The target was an ATPase involved in DNA repair, from Prochlorococcus.

Target sequence: MSATWLDELERVLEERLTDFLRENPYQELLLHQQHQKDHYQNLKRQRQQLQKEAEELRRQLLTLAGEVREWSTRSNRARKAGASALADRAEQHIADLMEQGRQLWSDLDQLGNRFKDVERKFCALSEQSAKNSSTLEEDWKRFAAQQELQELIRKRDKTN

Starting minibinder: MSEKEKEEVAKAIFNEFKGTLESGIFSDEQLEELVVEFLSAYYPQFGEDDIEEIAKLAVKKAQ

In silico complex, binder last:
Amino acid sequence: MSATWLDELERVLEERLTDFLRENPYQELLLHQQHQKDHYQNLKRQRQQLQKEAEELRRQLLTLAGEVREWSTRSNRARKAGASALADRAEQHIADLMEQGRQLWSDLDQLGNRFKDVERKFCALSEQSAKNSSTLEEDWKRFAAQQELQELIRKRDKTN
Amino acid sequence: MSEKEKEEVAKAIFNEFKGTLESGIFSDEQLEELVVEFLSAYYPQFGEDDIEEIAKLAVKKAQ
């Protein structure tokens, strides 16, 4: 049931924040800049985590390839020695290792696609930040508001 | 292997593992090692010199 004191408090807080931001454009800009910095850091952490996971998958793939080669050698030795049943078991094990390898390779490929997606978000955020921080119209409004404040200060000083 | 056959395999590798090869996570040398190890394990019939050339071709396609 959301008709509690907490629901009413949330509504009042949203109204007060909306009013505050309407009256304080500079504070709204600072909050937006902080949000952009937080988003940027989050993307940076995602990128680092993906890179760490990719290195682990690469290490596992290299290890697995070595196991396939070792068991291939063992299978050939068994076959040449006439141990056909042992050679067949070794070949089944190789097939299992190869299937594991296909899955790891697919995982690495998917991770590579996710990394490209994070890079696209990184580029888009940089473009948005540049637009938001230096539009001519917004710079003019800030300049004009500052001039109005300074003029009010001068008028108050002169009447004294 | 003929140059055409090596090119066809390199194209197949690139298309199959495009996400990894174009990701930017790994250096070209690291990607070449991965492809060499894959081909050596799965397609040992290609011969070592051909495998190394195919790996370089596949990584080059991602550039």

All structures and outcomes described here were computed, and none was measured.

## Variant 1: E16V and K18R

E16V with K18R ranked far lower than the starting design. Glu16 and Lys18, in the binder's first helix, had only grazed target Asp109. The variant could not be placed reliably on the target, a result that such marginal contacts did not explain.

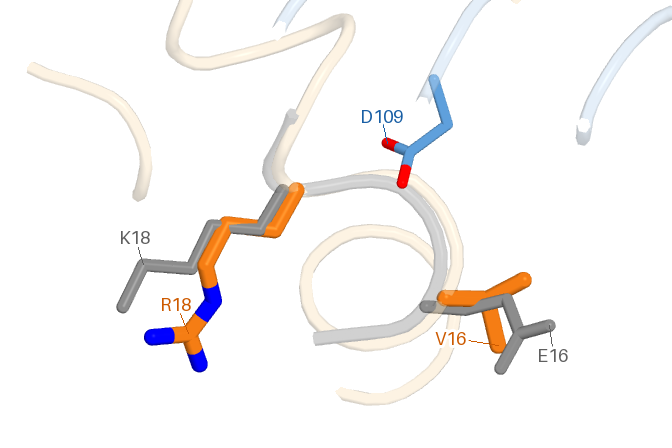
E16V and K18R near target Asp109, with old side chains in gray, new ones in orange and target residues in blue. The close-ups each come from a single predicted structure, whose polar contacts are dashed; only those that persist from model to model count as bonds in the text.

## Variant 2: E33V and L34F

With E33V and L34F, the modelled interface deteriorated sharply. In the binder's second helix, Glu33 had formed a salt bridge with target Arg58 and touched Leu62, while Leu34 had nestled among target Arg58, Leu61, Leu62 and Trp105. No dependable complex emerged. The larger phenylalanine may have crowded this site, although the two edits were not separated.

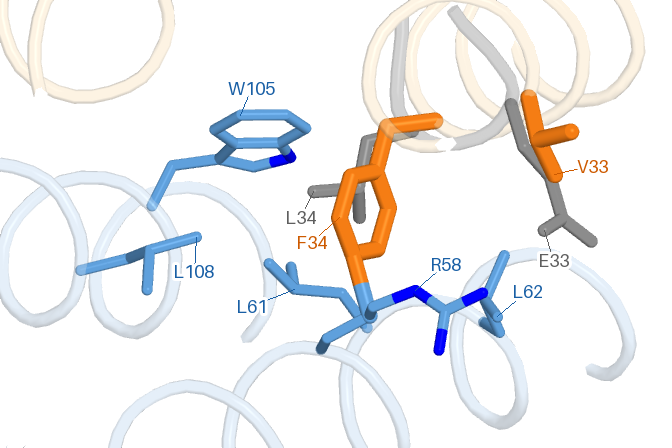
E33V and L34F with target Arg58, Leu61, Leu62, Trp105 and Leu108.

## Variant 3: F17W and F26K

F17W and F26K together were predicted to weaken binding greatly. Binder Phe17 had rested against target Trp105, and Phe26, in the loop between the first two helices, against target Ala54, Arg58 and Leu108. The variant's placement was uncertain. Lysine plausibly suited this partly nonpolar, arginine-flanked patch poorly, but the bulkier Trp17 could also have contributed.

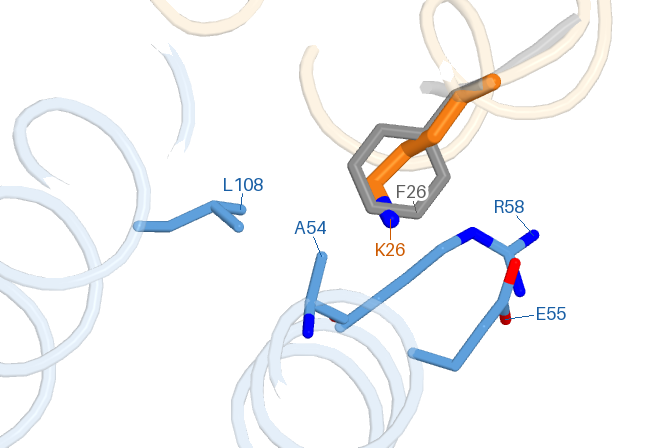
F26K, overlaid on the parent's pose, with target Ala54, Glu55, Arg58 and Leu108.

## Variant 4: S40W

S40W ranked lower than the parent. Ser40, in the binder's second helix, had just reached target Arg69, and tryptophan lay more fully against it. However, binder Thr20 lost a hydrogen bond to target Asp109, and binder Ala41 lost contact with target Ala65. Accommodating the large ring may have shifted the binder.

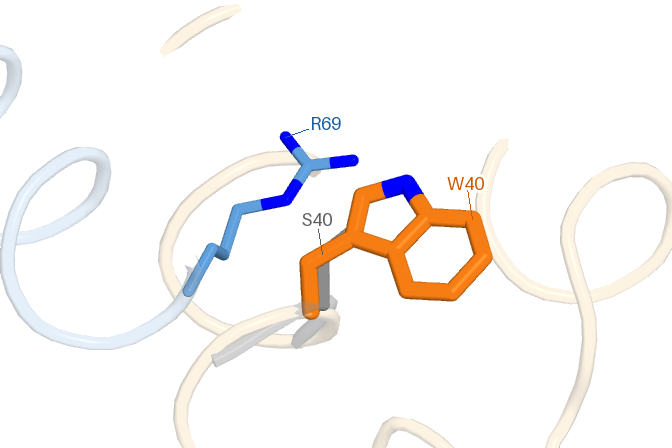
S40W beside target Arg69, with the parent overlaid on the new pose.

## Variant 5: G19K

G19K was predicted to diminish binding substantially. Binder Gly19, in the first helix, had made a backbone hydrogen bond to target Asp109. Lysine kept that bond and added contacts with target Asp109 and Asn113, so the contacts did not account for the loss. The backbone may have favored glycine's flexibility here.

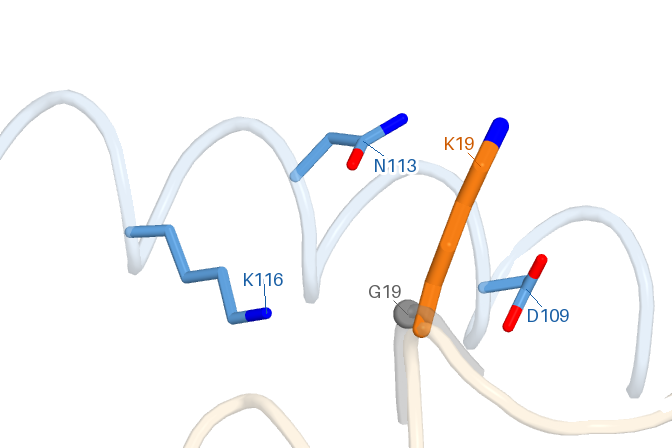
G19K with target Asp109, Asn113 and Lys116.

## Variant 6: K18F and I25Q

The variant carrying K18F and I25Q ranked far lower, and its position on the target was unresolved. Binder Lys18 had been peripheral to target Asp109, whereas Ile25, in the loop, had lain against target Ala54 and Phe115. A polar amide on that hydrophobic surface was a plausible cause, though an effect of Phe18 could not be excluded.

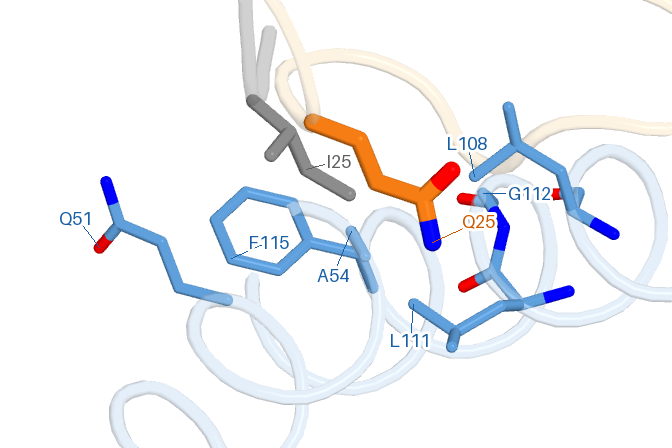
I25Q, overlaid on the parent's pose, with target Ala54, Phe115 and their neighbors.

## Variant 7: Q30H

The Q30H variant was predicted to bind more weakly. Both glutamine and histidine at this position in the binder's second helix leaned against target Arg58. The unchanged contact left the decline unexplained, and the starting design remained the parent.

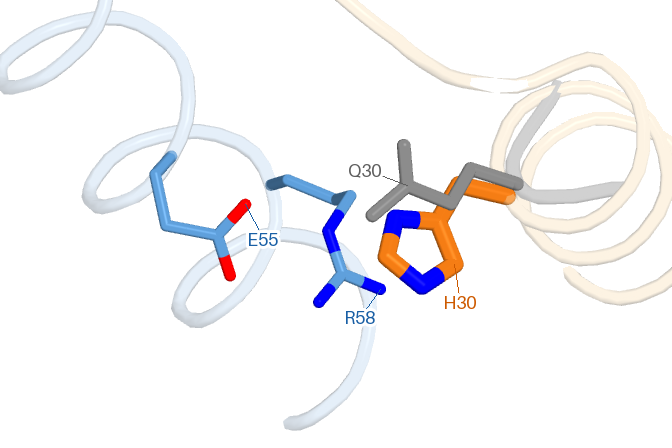
Q30H with target Glu55 and Arg58.

## Variant 8: E37G

E37G improved the modelled interface and was carried forward. Glu37, in the binder's second helix, had contacted target Leu62 and formed a salt bridge with Arg69. Glycine gave up both and only brushed target Ala65 and Arg69, while binder Ser40 settled against Arg69. Removing the long, charged side chain may have let the helices fit together better, outweighing the salt bridge.

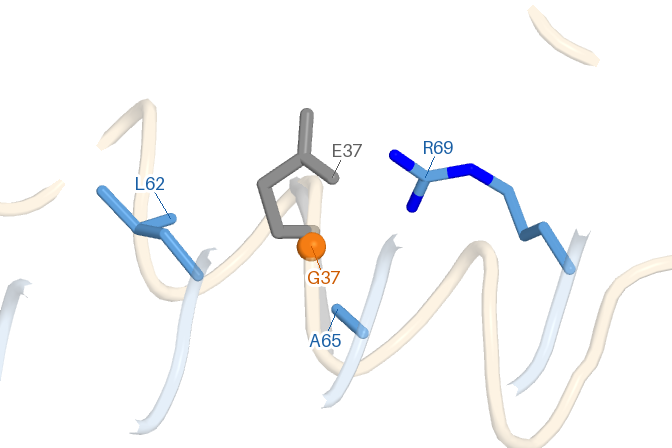
E37G with target Leu62, Ala65 and Arg69.

## Variant 9: F17Y and G37A

F17Y with G37A was predicted to boost binding further, and this variant became the parent. Binder Tyr17 preserved the aromatic contact with target Trp105, and Ala37 lightly touched target Leu62 and Ala65. New contacts joined binder Thr20 to target Trp105 and binder Phe26 to target Glu55, and binder Gln30 gained a backbone hydrogen bond with target Arg58. Alanine may have stabilized the helix while staying small, but neither edit could be credited alone.

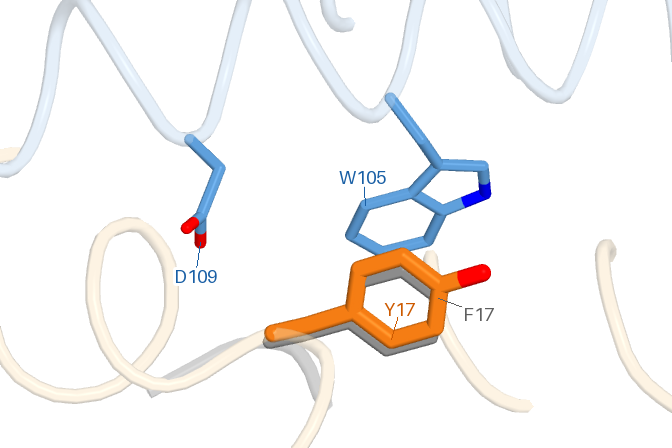
F17Y with target Trp105 and Asp109.

## Variant 10: Y17F and F26L

Y17F and F26L left the ranking essentially unchanged and were not retained. Binder Phe17 still met target Trp105, and Leu26 reached the same target residues as Phe26: Ala54, Glu55, Arg58 and Leu108. Binder Ile25 gained contacts with target Leu50, Leu111 and Gly112. Losses included the salt bridge from binder Glu22 to target Lys116, the contact of binder Phe38 with target Trp105, and the hydrogen bond from binder Tyr42 to the target's Met98 backbone. These changes may have offset one another.

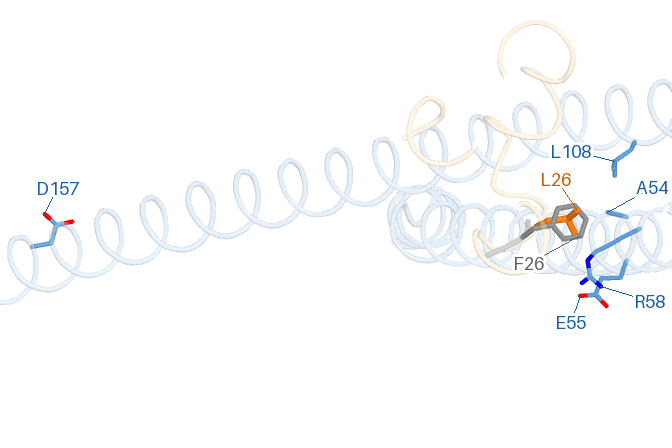
F26L with target Ala54, Glu55, Arg58, Leu108 and Asp157.

## Variant 11: G24D and F26R

G24D combined with F26R was predicted to weaken binding severely. In the binder's loop, Gly24 had made a backbone hydrogen bond to target Arg156, and Phe26 had covered the patch around target Ala54 and Leu108. No trustworthy arrangement was found. As in variant 3, a positive charge at position 26 was a likely liability, although replacing glycine could also have strained the loop.

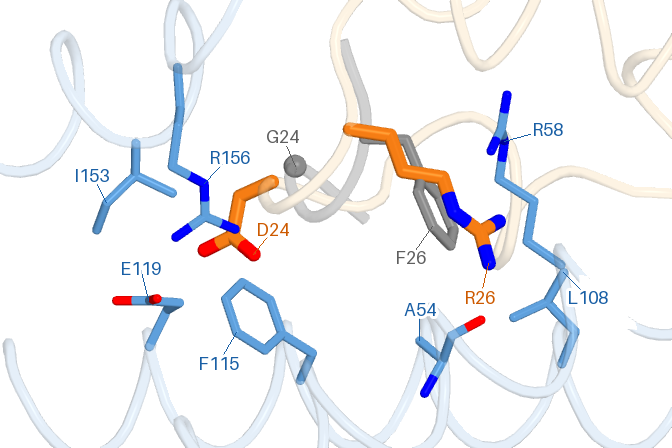
G24D and F26R, overlaid on the parent's pose, with target residues including Ala54, Arg58, Leu108 and Arg156.

## Variant 12: Y17G and D28Y

After Y17G and D28Y, the modelled interface deteriorated markedly. Binder position 28, in the second helix, made no lasting contact as either residue. Gly17 only skimmed target Trp105, where the tyrosine ring had rested, and binder Thr20 lost Trp105 and two hydrogen bonds with target Asp109. New hydrogen bonds from binder Lys18 to target Asp109 and from Thr20 to the target's Leu108 backbone evidently did not compensate. Losing the ring was the likelier cause, though it was not tested alone.

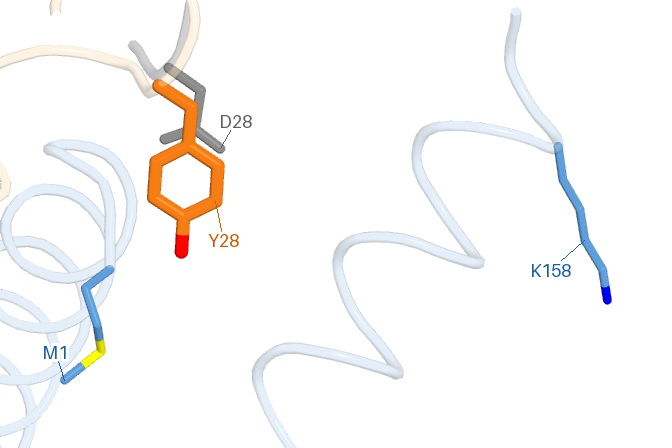
D28Y with target Met1 and Lys158.

## Variant 13: I25L and E33R

I25L with E33R ranked level with the parent, which was kept. Binder Leu25 maintained isoleucine's contacts with target Gln51, Ala54 and Phe115. Binder Arg33 still touched target Leu62 but replaced the salt bridge to Arg58 with a close approach of like charges. The contact from binder Phe26 to target Glu55 and the hydrogen bond between binder Gln30 and target Arg58 also disappeared. The salt bridge thus seemed dispensable, unless Leu25 masked its loss.

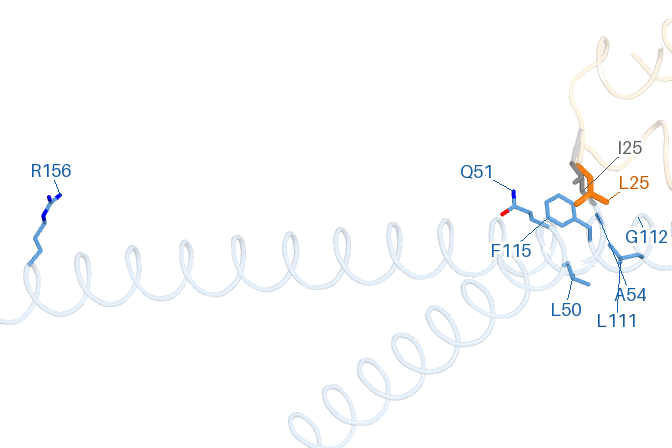
I25L with target Gln51, Ala54, Phe115 and surrounding residues.

## Variant 14: A41Q

A41Q had no appreciable effect on predicted binding and was not adopted. In the binder's second helix, Ala41 had contacted target Ala65 and Val68, whereas glutamine reached Val68 and Met98. Binder Tyr17 gained contact with target Asp109, and binder Tyr42 with target Arg102. These gains were perhaps balanced by losses between binder Thr20 and target Trp105 and Asp109, and between binder Phe26 and target Glu55.

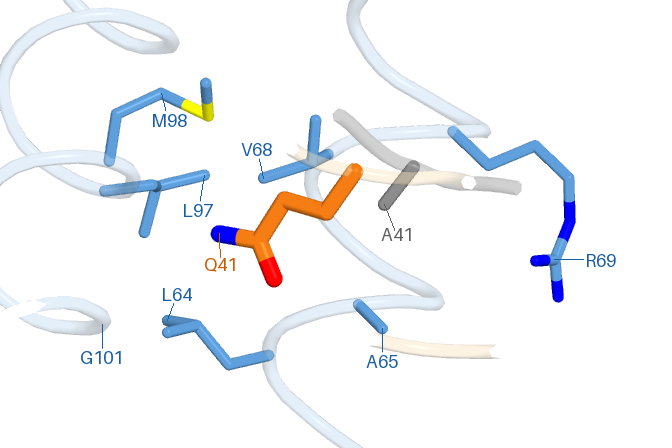
A41Q with target Ala65, Val68, Met98 and nearby residues.

## Variant 15: L34Y

The L34Y variant was predicted to bind far more weakly. Binder Leu34 had occupied the site formed by target Arg58, Leu61, Leu62 and Trp105, and with tyrosine the complex could not be modelled reliably. Together with variant 2, this single edit suggested that the site fitted leucine but had no room for an aromatic ring.

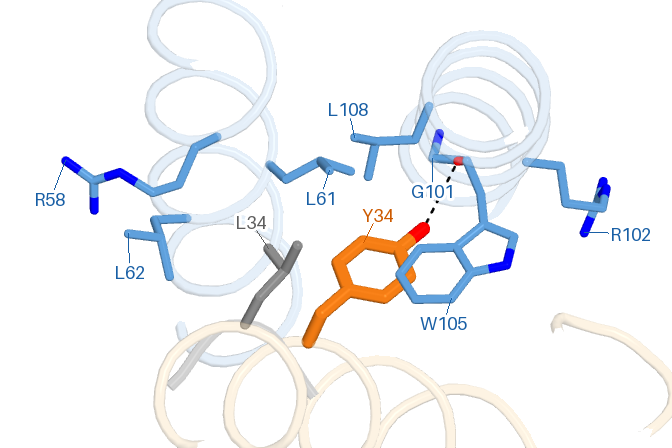
L34Y with target Arg58, Leu61, Leu62, Trp105 and adjacent residues.

## Variant 16: I25V

I25V ranked about equal to the parent and was set aside. Valine in the binder's loop kept the contacts with target Gln51, Ala54 and Phe115. Alongside variants 6 and 13, this suggested that nonpolar character mattered more here than exact shape.

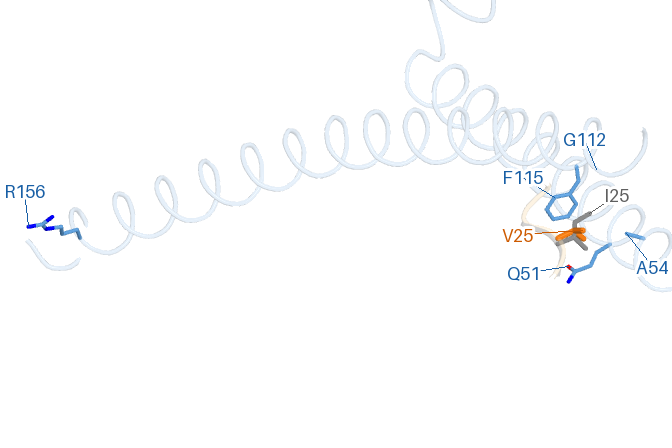
I25V with target Gln51, Ala54, Gly112, Phe115 and Arg156.

## Variant 17: Q30E

With Q30E, the modelled interface neither improved nor deteriorated noticeably, and the parent stood. Binder Glu30 stayed against target Arg58, but lacked the backbone hydrogen bond seen with glutamine and lay near the like charge of target Glu55. Attraction to Arg58 and repulsion from Glu55 may have roughly cancelled.

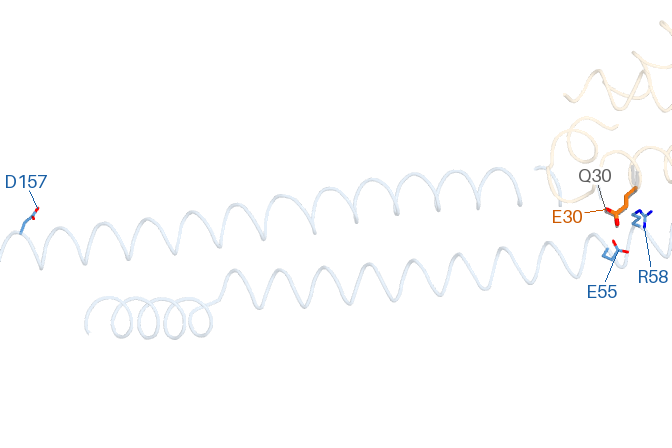
Q30E with target Glu55, Arg58 and Asp157.

## Variant 18: F38Y and A41V

F38Y and A41V together were predicted to strengthen binding, and both were kept. In the binder's second helix, Tyr38 retained the contact with target Trp105, and Val41 those with target Ala65 and Val68. Binder Tyr17 gained contact with target Asp109, while binder Tyr42 lay against target Arg102 and hydrogen-bonded to its backbone. The three contacts gained in variant 9 were lost. Valine may have filled its nonpolar site better, but the edits were not tested separately, and the same gains had brought no benefit in variant 14.

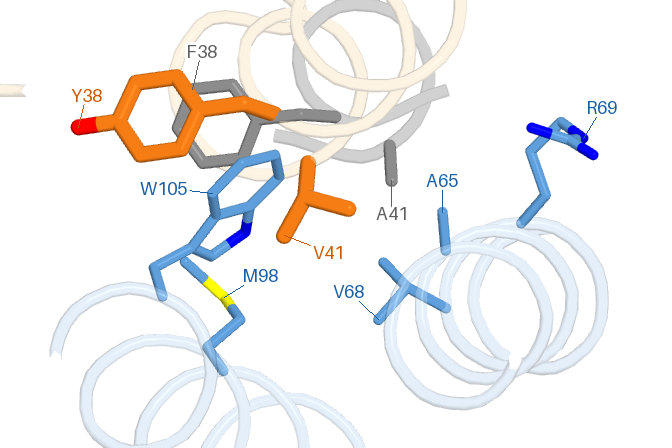
F38Y and A41V with target Ala65, Val68, Arg69, Met98 and Trp105.

## Final design

Variant 18 was the best design overall, differing from the start by F17Y, E37A, F38Y and A41V. It ranked far higher than the starting design, and its interface was predicted with confidence.

Final sequence: MSEKEKEEVAKAIFNEYKGTLESGIFSDEQLEELVVAYLSVYYPQFGEDDIEEIAKLAVKKAQ

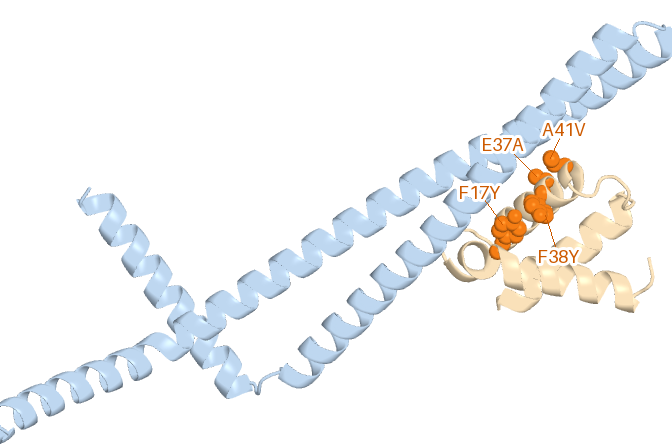
The final complex, with the target in pale blue, the binder in pale orange and side chains that differ from the start as orange spheres.

## What the target favored

The predictions favored nonpolar coverage of the target's helical face around Trp105. That residue was met by aromatic rings at binder positions 17 and 38, both tyrosine in the best design, and by leucine at 34. In the binder's loop, position 25 accepted isoleucine, leucine or valine against target Ala54 and Phe115, and position 26 accepted phenylalanine or leucine against target Ala54, Arg58 and Leu108. Along the binder's second helix, the preferred combination had a small residue at 37 and valine at 41, facing target Ala65 and Val68.

Polar contacts framed this core. Binder Gly19 and Thr20 hydrogen-bonded to target Asp109, and binder Tyr42 to the backbone of target Met98 and Arg102. Binder Glu22 and Glu33 paired with target Lys116 and Arg58, although variants lacking either salt bridge held their rank.

Single edits argued against lysine at binder position 19, histidine at 30, tyrosine at 34, glutamate at 37 and tryptophan at 40. Less certainly, because they came in pairs, the predictions also disfavored glycine at 17, aspartate at 24, glutamine at 25, a positive charge at 26 and phenylalanine at 34.